Mutating a nanobody against a HicB family antitoxin

The target is a type II toxin-antitoxin system HicB family antitoxin from Planctomycetota.

Target sequence: MSHYHINIFWSEEDGAFVADAPDLESCSALGSTPEGALRELKRAMRAWMAAAKRAKRPVPPARYRPAIYQAG

Starting nanobody: DVQLVESGGGLVQAGGSLRVSCAASGRTFSINVMGWFRQAPGKEREFVAAIRWGGGTTYYADSVKGRFTISRDSAKNTVYLQMNSLKPEDTAVYYCAAAQTFVYVGGQAYFLDPYWGQGTQVTVSS

Computed backbone of the complex, before any changes:
């Protein structure tokens, strides 16, 4: 499995931490702590991969470029 | 310890419209997604539509795109499914579902460890 970028941030709209994998469309999770959100995201990523395989869809590459690499 | 209560099902003529709703109560702070699945007699339950709790992004099965609209009222912890241009093939028990974690791939949504409502019957006559 590729090394996907993961964002974790507080969402005022959700009242929770969001963990998000931007290379995987519609793959995110919530948690009451950053660690909880990450744990749920890992579950979501595994389920995403299984669902993509069942749907015979290609798994996207890890292409997300964080800001620390973009604007030198 | 999340309870989901559907309402609004009924009998409608083909071409008509119907709106079903689902109110969530209990420990809802962990819910990331709510949505609708349906099951017709003799068939497996199938995904219909889903909406993210935050941001309100919507997802639809191909068979209902353009005809069904999912929406939410976050203040009431309630989701709605507006079903337009109904066909006899839409006849099913419609189940509300909620989950902390879900994925959407290939036109299908997969809720992890979902909570389910009791279901509401929608019948579309010719």
């Amino acid at each position: 499995m590729s090394h996907y970028h993961i964002n974790i941030f507080w969402s005022e709209e959700d009242g929770a931490f969001v963990a998000d994998a931007p290379d995987l469309e519609s793959c995110s999770a919530l948690g009451s702590t950053p660690e909880g959100a990450l744990r749920e995201l890992k579950r979501a990523m595994r389920a995403w991969m299984a669902a993509a395989k069942r749907a015979k869809r290609p798994v996207p590459p890890a292409r997300y470029r964080p800001a620390i690499y973009q604007a030198g | 310890d999340v309870q989901l209560v559907e309402s609004g099902g009924g009998l409608v003529q083909a071409g008509g419209s119907l709106r079903v709703s689902c109110a969530a109560s209990g420990r809802t702070f962990s819910i990331n997604v709510m949505g609708w699945f349906r099951q017709a007699p003799g068939k497996e339950r199938e995904f219909v539509a889903a909406i993210r709790w935050g941001g309100g992004t919507t997802y639809y099965a191909d068979s209902v795109k353009g005809r069904f609209t999912i929406s939410r009222d976050s203040a009431k912890n309630t989701v709605y499914l507006q079903m337009n241009s109904l066909k006899p093939e839409d006849t099913a028990v419609y189940y509300c579902a909620a989950a902390q974690t879900f994925v959407y791939v290939g036109g299908q949504a997969y809720f992890l460890d979902p909570y389910w409502g009791q279901g509401t019957q929608v019948t579309v006559s010719s």

All structures and binding outcomes here are computational predictions, and none has been measured.

The first design carries G54K in CDR2 and D113E in CDR3, and I'd call it a predicted loser against our initial reference, the starting nanobody. There, binder G54 hydrogen bonds through its backbone to target D14, and binder D113 forms a salt bridge with target R43. The mutant cannot be placed reliably on the target, and we cannot tell which mutation is responsible.

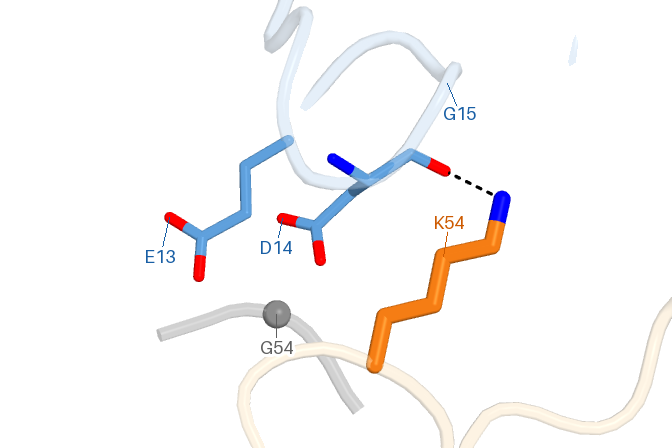
G54K beside target E13, D14 and G15, with the old side chain gray, the new one orange and target residues blue. In every panel, a dashed line is a polar contact in that particular model; the description keeps to bonds found in a majority of the models.

Next the binder receives Q100K in CDR3, and the predicted outcome is an improvement. The glutamine hydrogen bonds to the backbone of target L30 and rests against target E40. Lysine gives up that bond but stays against E40, where its positive charge plausibly suits the acidic side chain. This design becomes the reference.

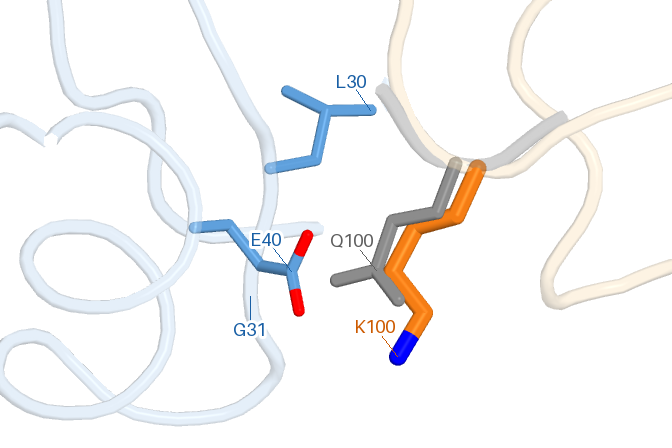
Q100K with target L30, G31 and E40.

The N32G and V103Y variant, modelled with the target, is seemingly a stronger binder. In CDR1, asparagine lies against target L30, whereas glycine only grazes target D14 and L30. In CDR3, valine touches target A44, A47 and W48, and tyrosine trades A44 for the strand residue C27, perhaps filling the space between helix and strand. Binder G54, Y59 and R72 also pick up polar contacts with target D14, S26 and E13, respectively. The mutations share the credit, and both enter the reference.

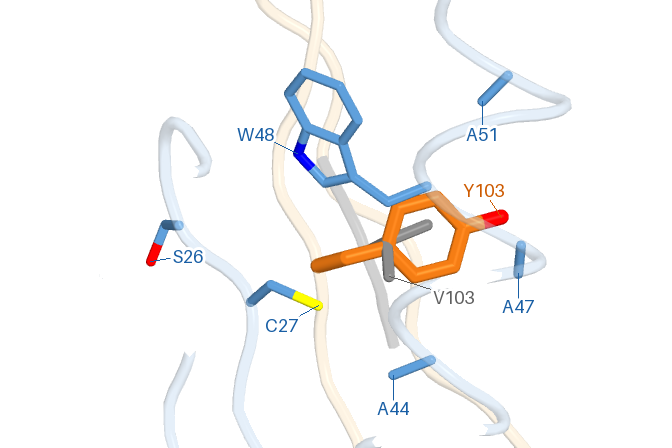
V103Y among target C27, A44, A47 and W48.

I'd call R52Y with F102T a heavy loser for predicted binding. In the reference, binder R52 hydrogen bonds to target S26 and S28, while binder F102 pairs backbone to backbone with S28. Both mutations could disturb the hold on this strand, but there is no trustworthy model of the mutant complex to inspect.

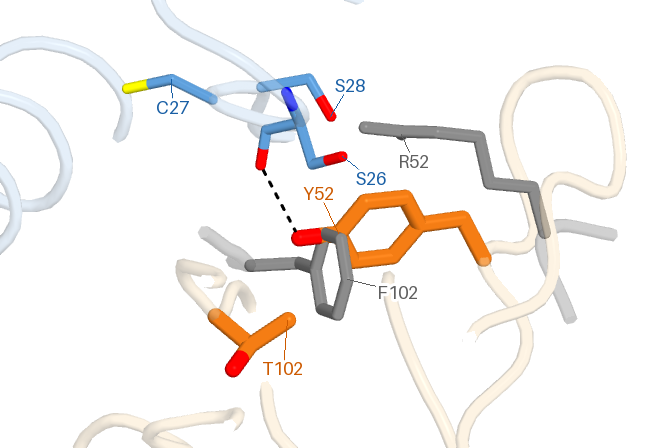
R52Y and F102T beside target S26, C27 and S28.

The binder is given G55A and V105Y, and predicted binding declines. Alanine loses the glycine's backbone hydrogen bond to target E13, while tyrosine keeps the valine's contacts with target W48 and A52 and adds A51. Binder R72 loses its salt bridge to target E13, and binder Y104 its backbone bonds to target S26 and W48. The added packing apparently cannot offset these losses.

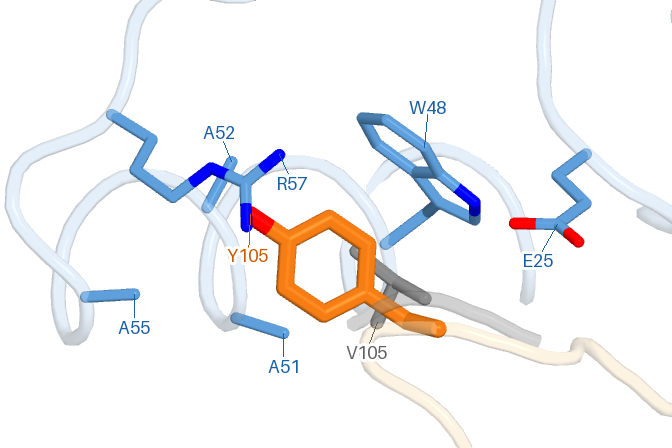
V105Y near target W48, A51 and A52.

The G55D and L112K variant is modelled as a much weaker binder, with no dependable placement. In the reference, binder G55 bonds to target E13 and binder L112 lies against target R43. Each mutation would bring like charges together, although repulsion is only a possible explanation.

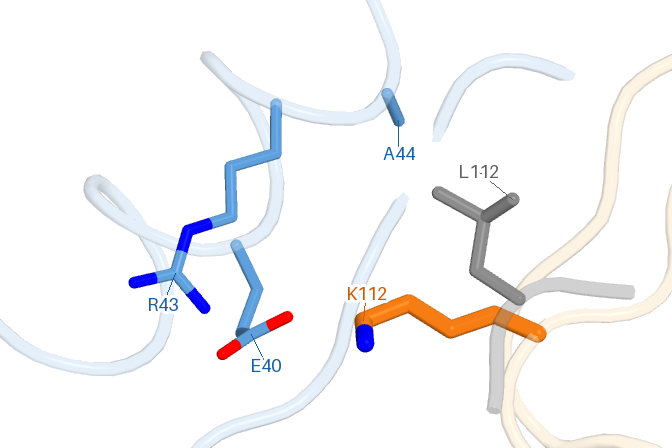
L112K with target E40, R43 and A44.

I'd call G55A alone a predicted loser. Its backbone bond to target E13 disappears again, as do the links from binder R72 to target E13 and from binder Y104 to target S26. One added methyl group is therefore enough to do harm without V105Y. The loop may need glycine's small size or unusual backbone freedom, which would also fit the G55D result.

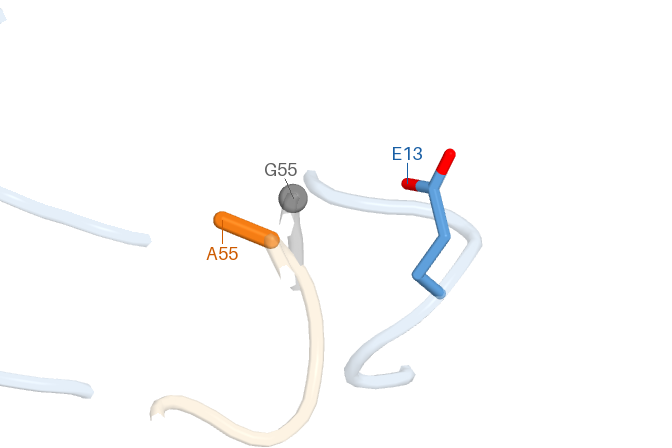
G55A beside target E13.

With G54T and L112E, the computed outcome is a steep decline. The original residues contact target D14 and R43, respectively. Glutamate might be expected to pair with that arginine, but no convincing complex emerges. Replacing a CDR2 glycine, removing the leucine's nonpolar surface, or both could be the cause.

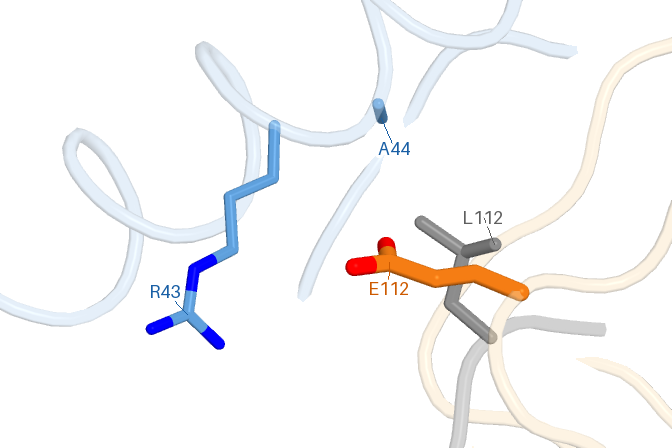
L112E with target R43 and A44.

The F102Y and L112W variant appears far weaker in the prediction. Reference F102 bonds to the backbone of target S28, and reference L112 leans on target R43. Both replacements are larger and might crowd the interface, but the mutant's position is too uncertain to tell.

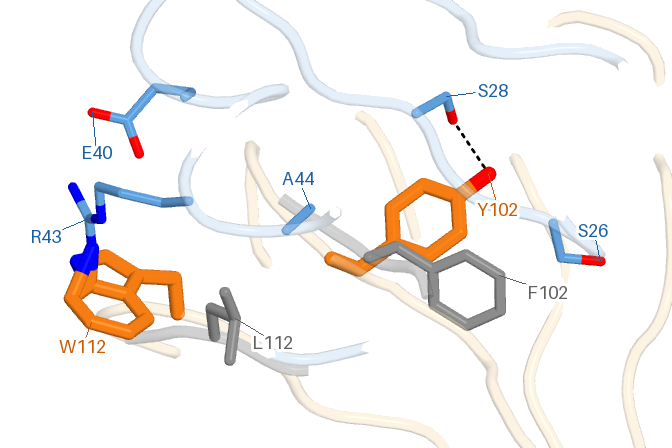
F102Y and L112W with target S26, S28, E40, R43 and A44.

I'd call G32L with Y103R a predicted loser by a wide margin. Leucine adds bulk where glycine skims target D14 and L30, and arginine puts a charge where tyrosine meets the largely nonpolar target C27, A47 and W48. Either could be costly, and no reliable binding arrangement is found.

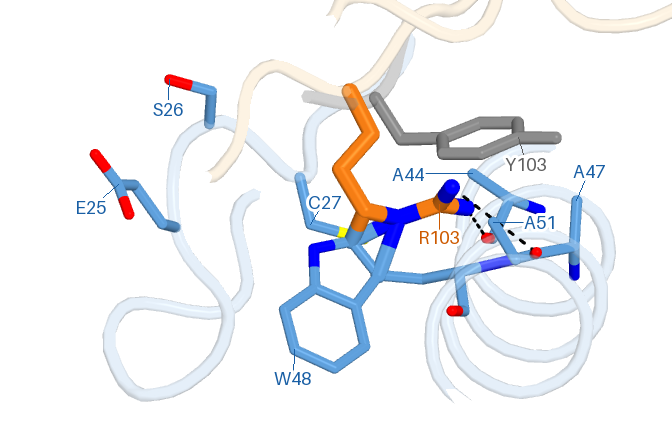
Y103R among target C27, A47 and W48.

The binder takes I31F and L112D, and predicted binding falls sharply. Isoleucine has no consistent target contact, and phenylalanine merely brushes target D14 and L30. Aspartate replaces leucine's packing on target R43 with a salt bridge, but sits near the like charge of target E40. Meanwhile binder D113 loses both its bridge to R43 and its own proximity to E40, and binder Y104 loses its backbone bond to target S26. The salt bridge thus seems only to have moved, at the expense of other contacts.

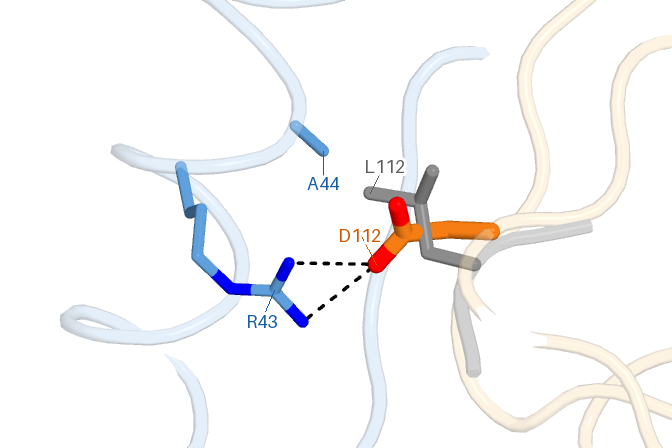
L112D beside target R43 and A44.

The G54Y and Y104L variant is computed to bind much more weakly, and its orientation is unresolved. Besides the bond from binder G54 to target D14, this puts at risk the contacts of binder Y104, which rests on target E25 and bonds through its backbone to target S26 and W48. The two effects cannot be separated.

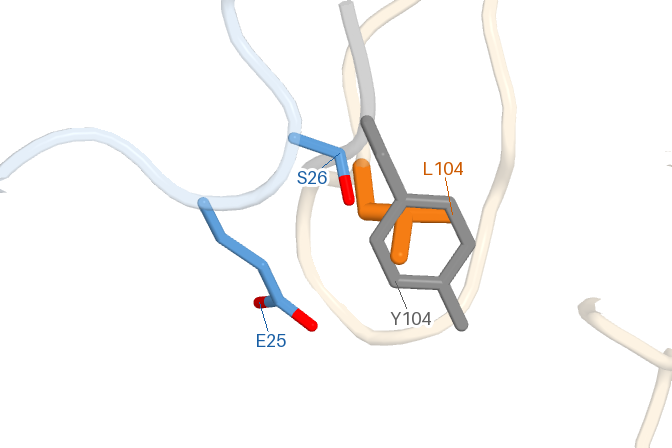
Y104L with target E25 and S26.

I'd call V105I with G106D neutral for predicted binding. Isoleucine adds target A51 and R57 to the valine's contacts, and aspartate forms a salt bridge with R57 where glycine only grazes target E25 and R57. Binder Y110 loses its contact with target A51. The contacts do not explain the lack of gain, and the reference stays.

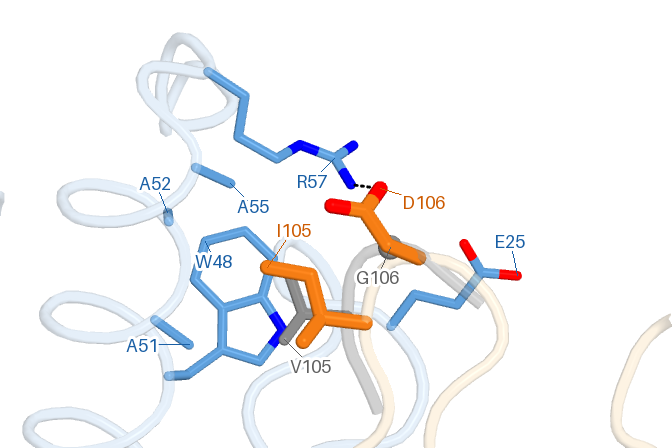
V105I and G106D near target W48, A51, A52 and R57.

A single mutation, Y104R, brings a predicted decline. Arginine keeps the backbone bond to target W48 and gains a salt bridge with target E25, but its backbone pairing shifts from target S26 to E25. Binder Y59 also lets go of S26, although binder R52 and F102 gain contacts there. The original strand pairing may matter more than an added charge pair.

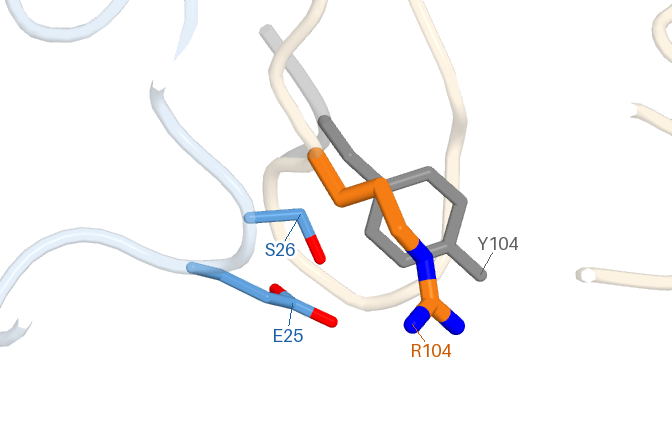
Y104R with target E25 and S26.

The R52T variant, modelled in the complex, is seemingly a far weaker binder. Arginine hydrogen bonds to target S26 and S28, whereas threonine makes no lasting contact, and binder Y110 also leaves target A51. Arginine's long reach and hydrogen bond donors probably matter here, which is consistent with the R52Y design.

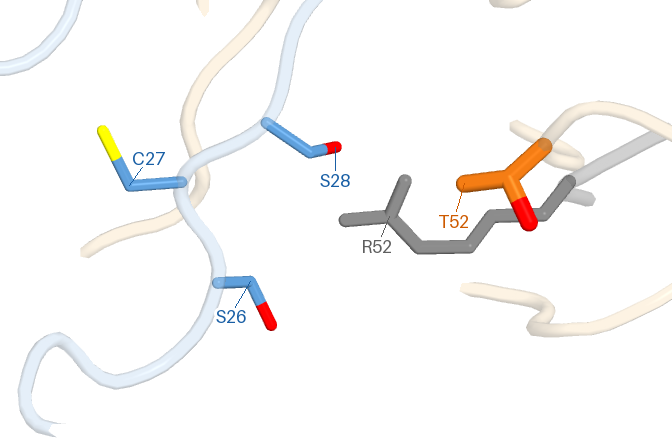
R52T beside target S26, C27 and S28.

I'd call F102W with V105Y a predicted winner. Tryptophan keeps the backbone bond to target S28, packs against that residue and adds a hydrogen bond to target S26, plausibly through the ring NH that phenylalanine lacks. Tyrosine again adds target A51 to W48 and A52. Binder T101 and Y104 gain packing on target E40 and S26, respectively, while binder R52 loses its bond to target S28, and binder K100 and Y110 lose packing on target L30 and A51. Neither mutation is tested alone, and both enter the reference.

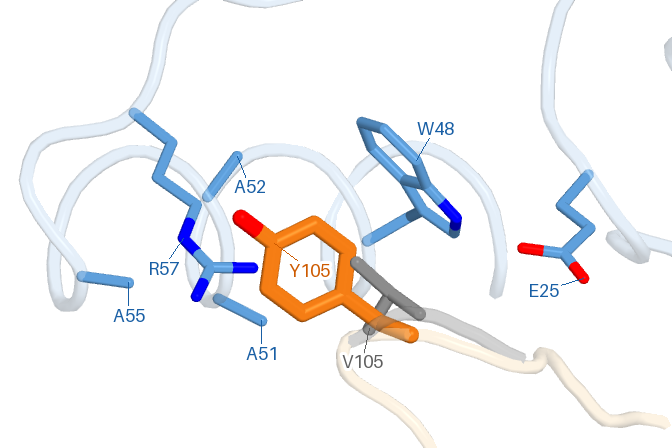
V105Y with target W48, A51, A52 and R57.

This is the best design overall, carrying N32G, Q100K, F102W, V103Y and V105Y. It is predicted to bind far better than the starting nanobody, with moderate confidence in the modelled interface.

Final sequence: DVQLVESGGGLVQAGGSLRVSCAASGRTFSIGVMGWFRQAPGKEREFVAAIRWGGGTTYYADSVKGRFTISRDSAKNTVYLQMNSLKPEDTAVYYCAAAKTWYYYGGQAYFLDPYWGQGTQVTVSS

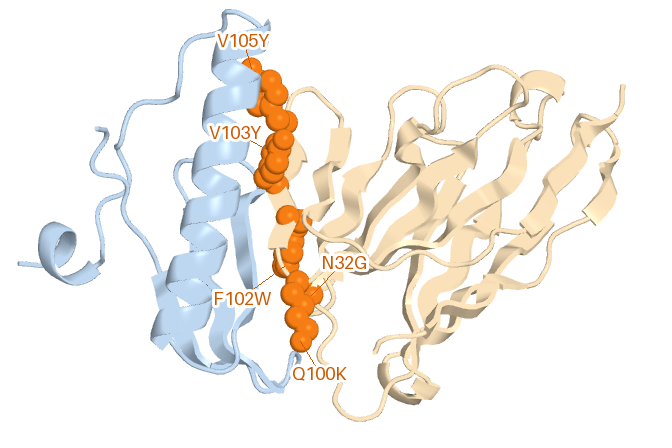
The final complex, with the target pale blue, the binder pale orange and side chains that differ from the start as orange spheres.

The predictions favor a binder whose CDR3 backbone, at positions 100, 102 and 104, pairs with the target strand from S26 to L30. They favor lysine at 100, followed by T101 bonding to target E40 and an aromatic run: binder W102 on target S26 and S28, Y103 against target C27, A47 and W48, Y104 on target E25, and Y105 over target W48, A51 and A52.

Around this core, they favor keeping binder R52, the glycines at 54 and 55 beside target D14 and E13, Y59 on target S26, R72 paired with target E13, and L112 and D113 at target R43. The case for G54 and L112 is less direct, since each is only ever mutated alongside another position. Avoid shortening binder R52, adding a side chain at 55, or trading strand pairing for a salt bridge, as no design with a mutated residue forming a new salt bridge improves predicted binding.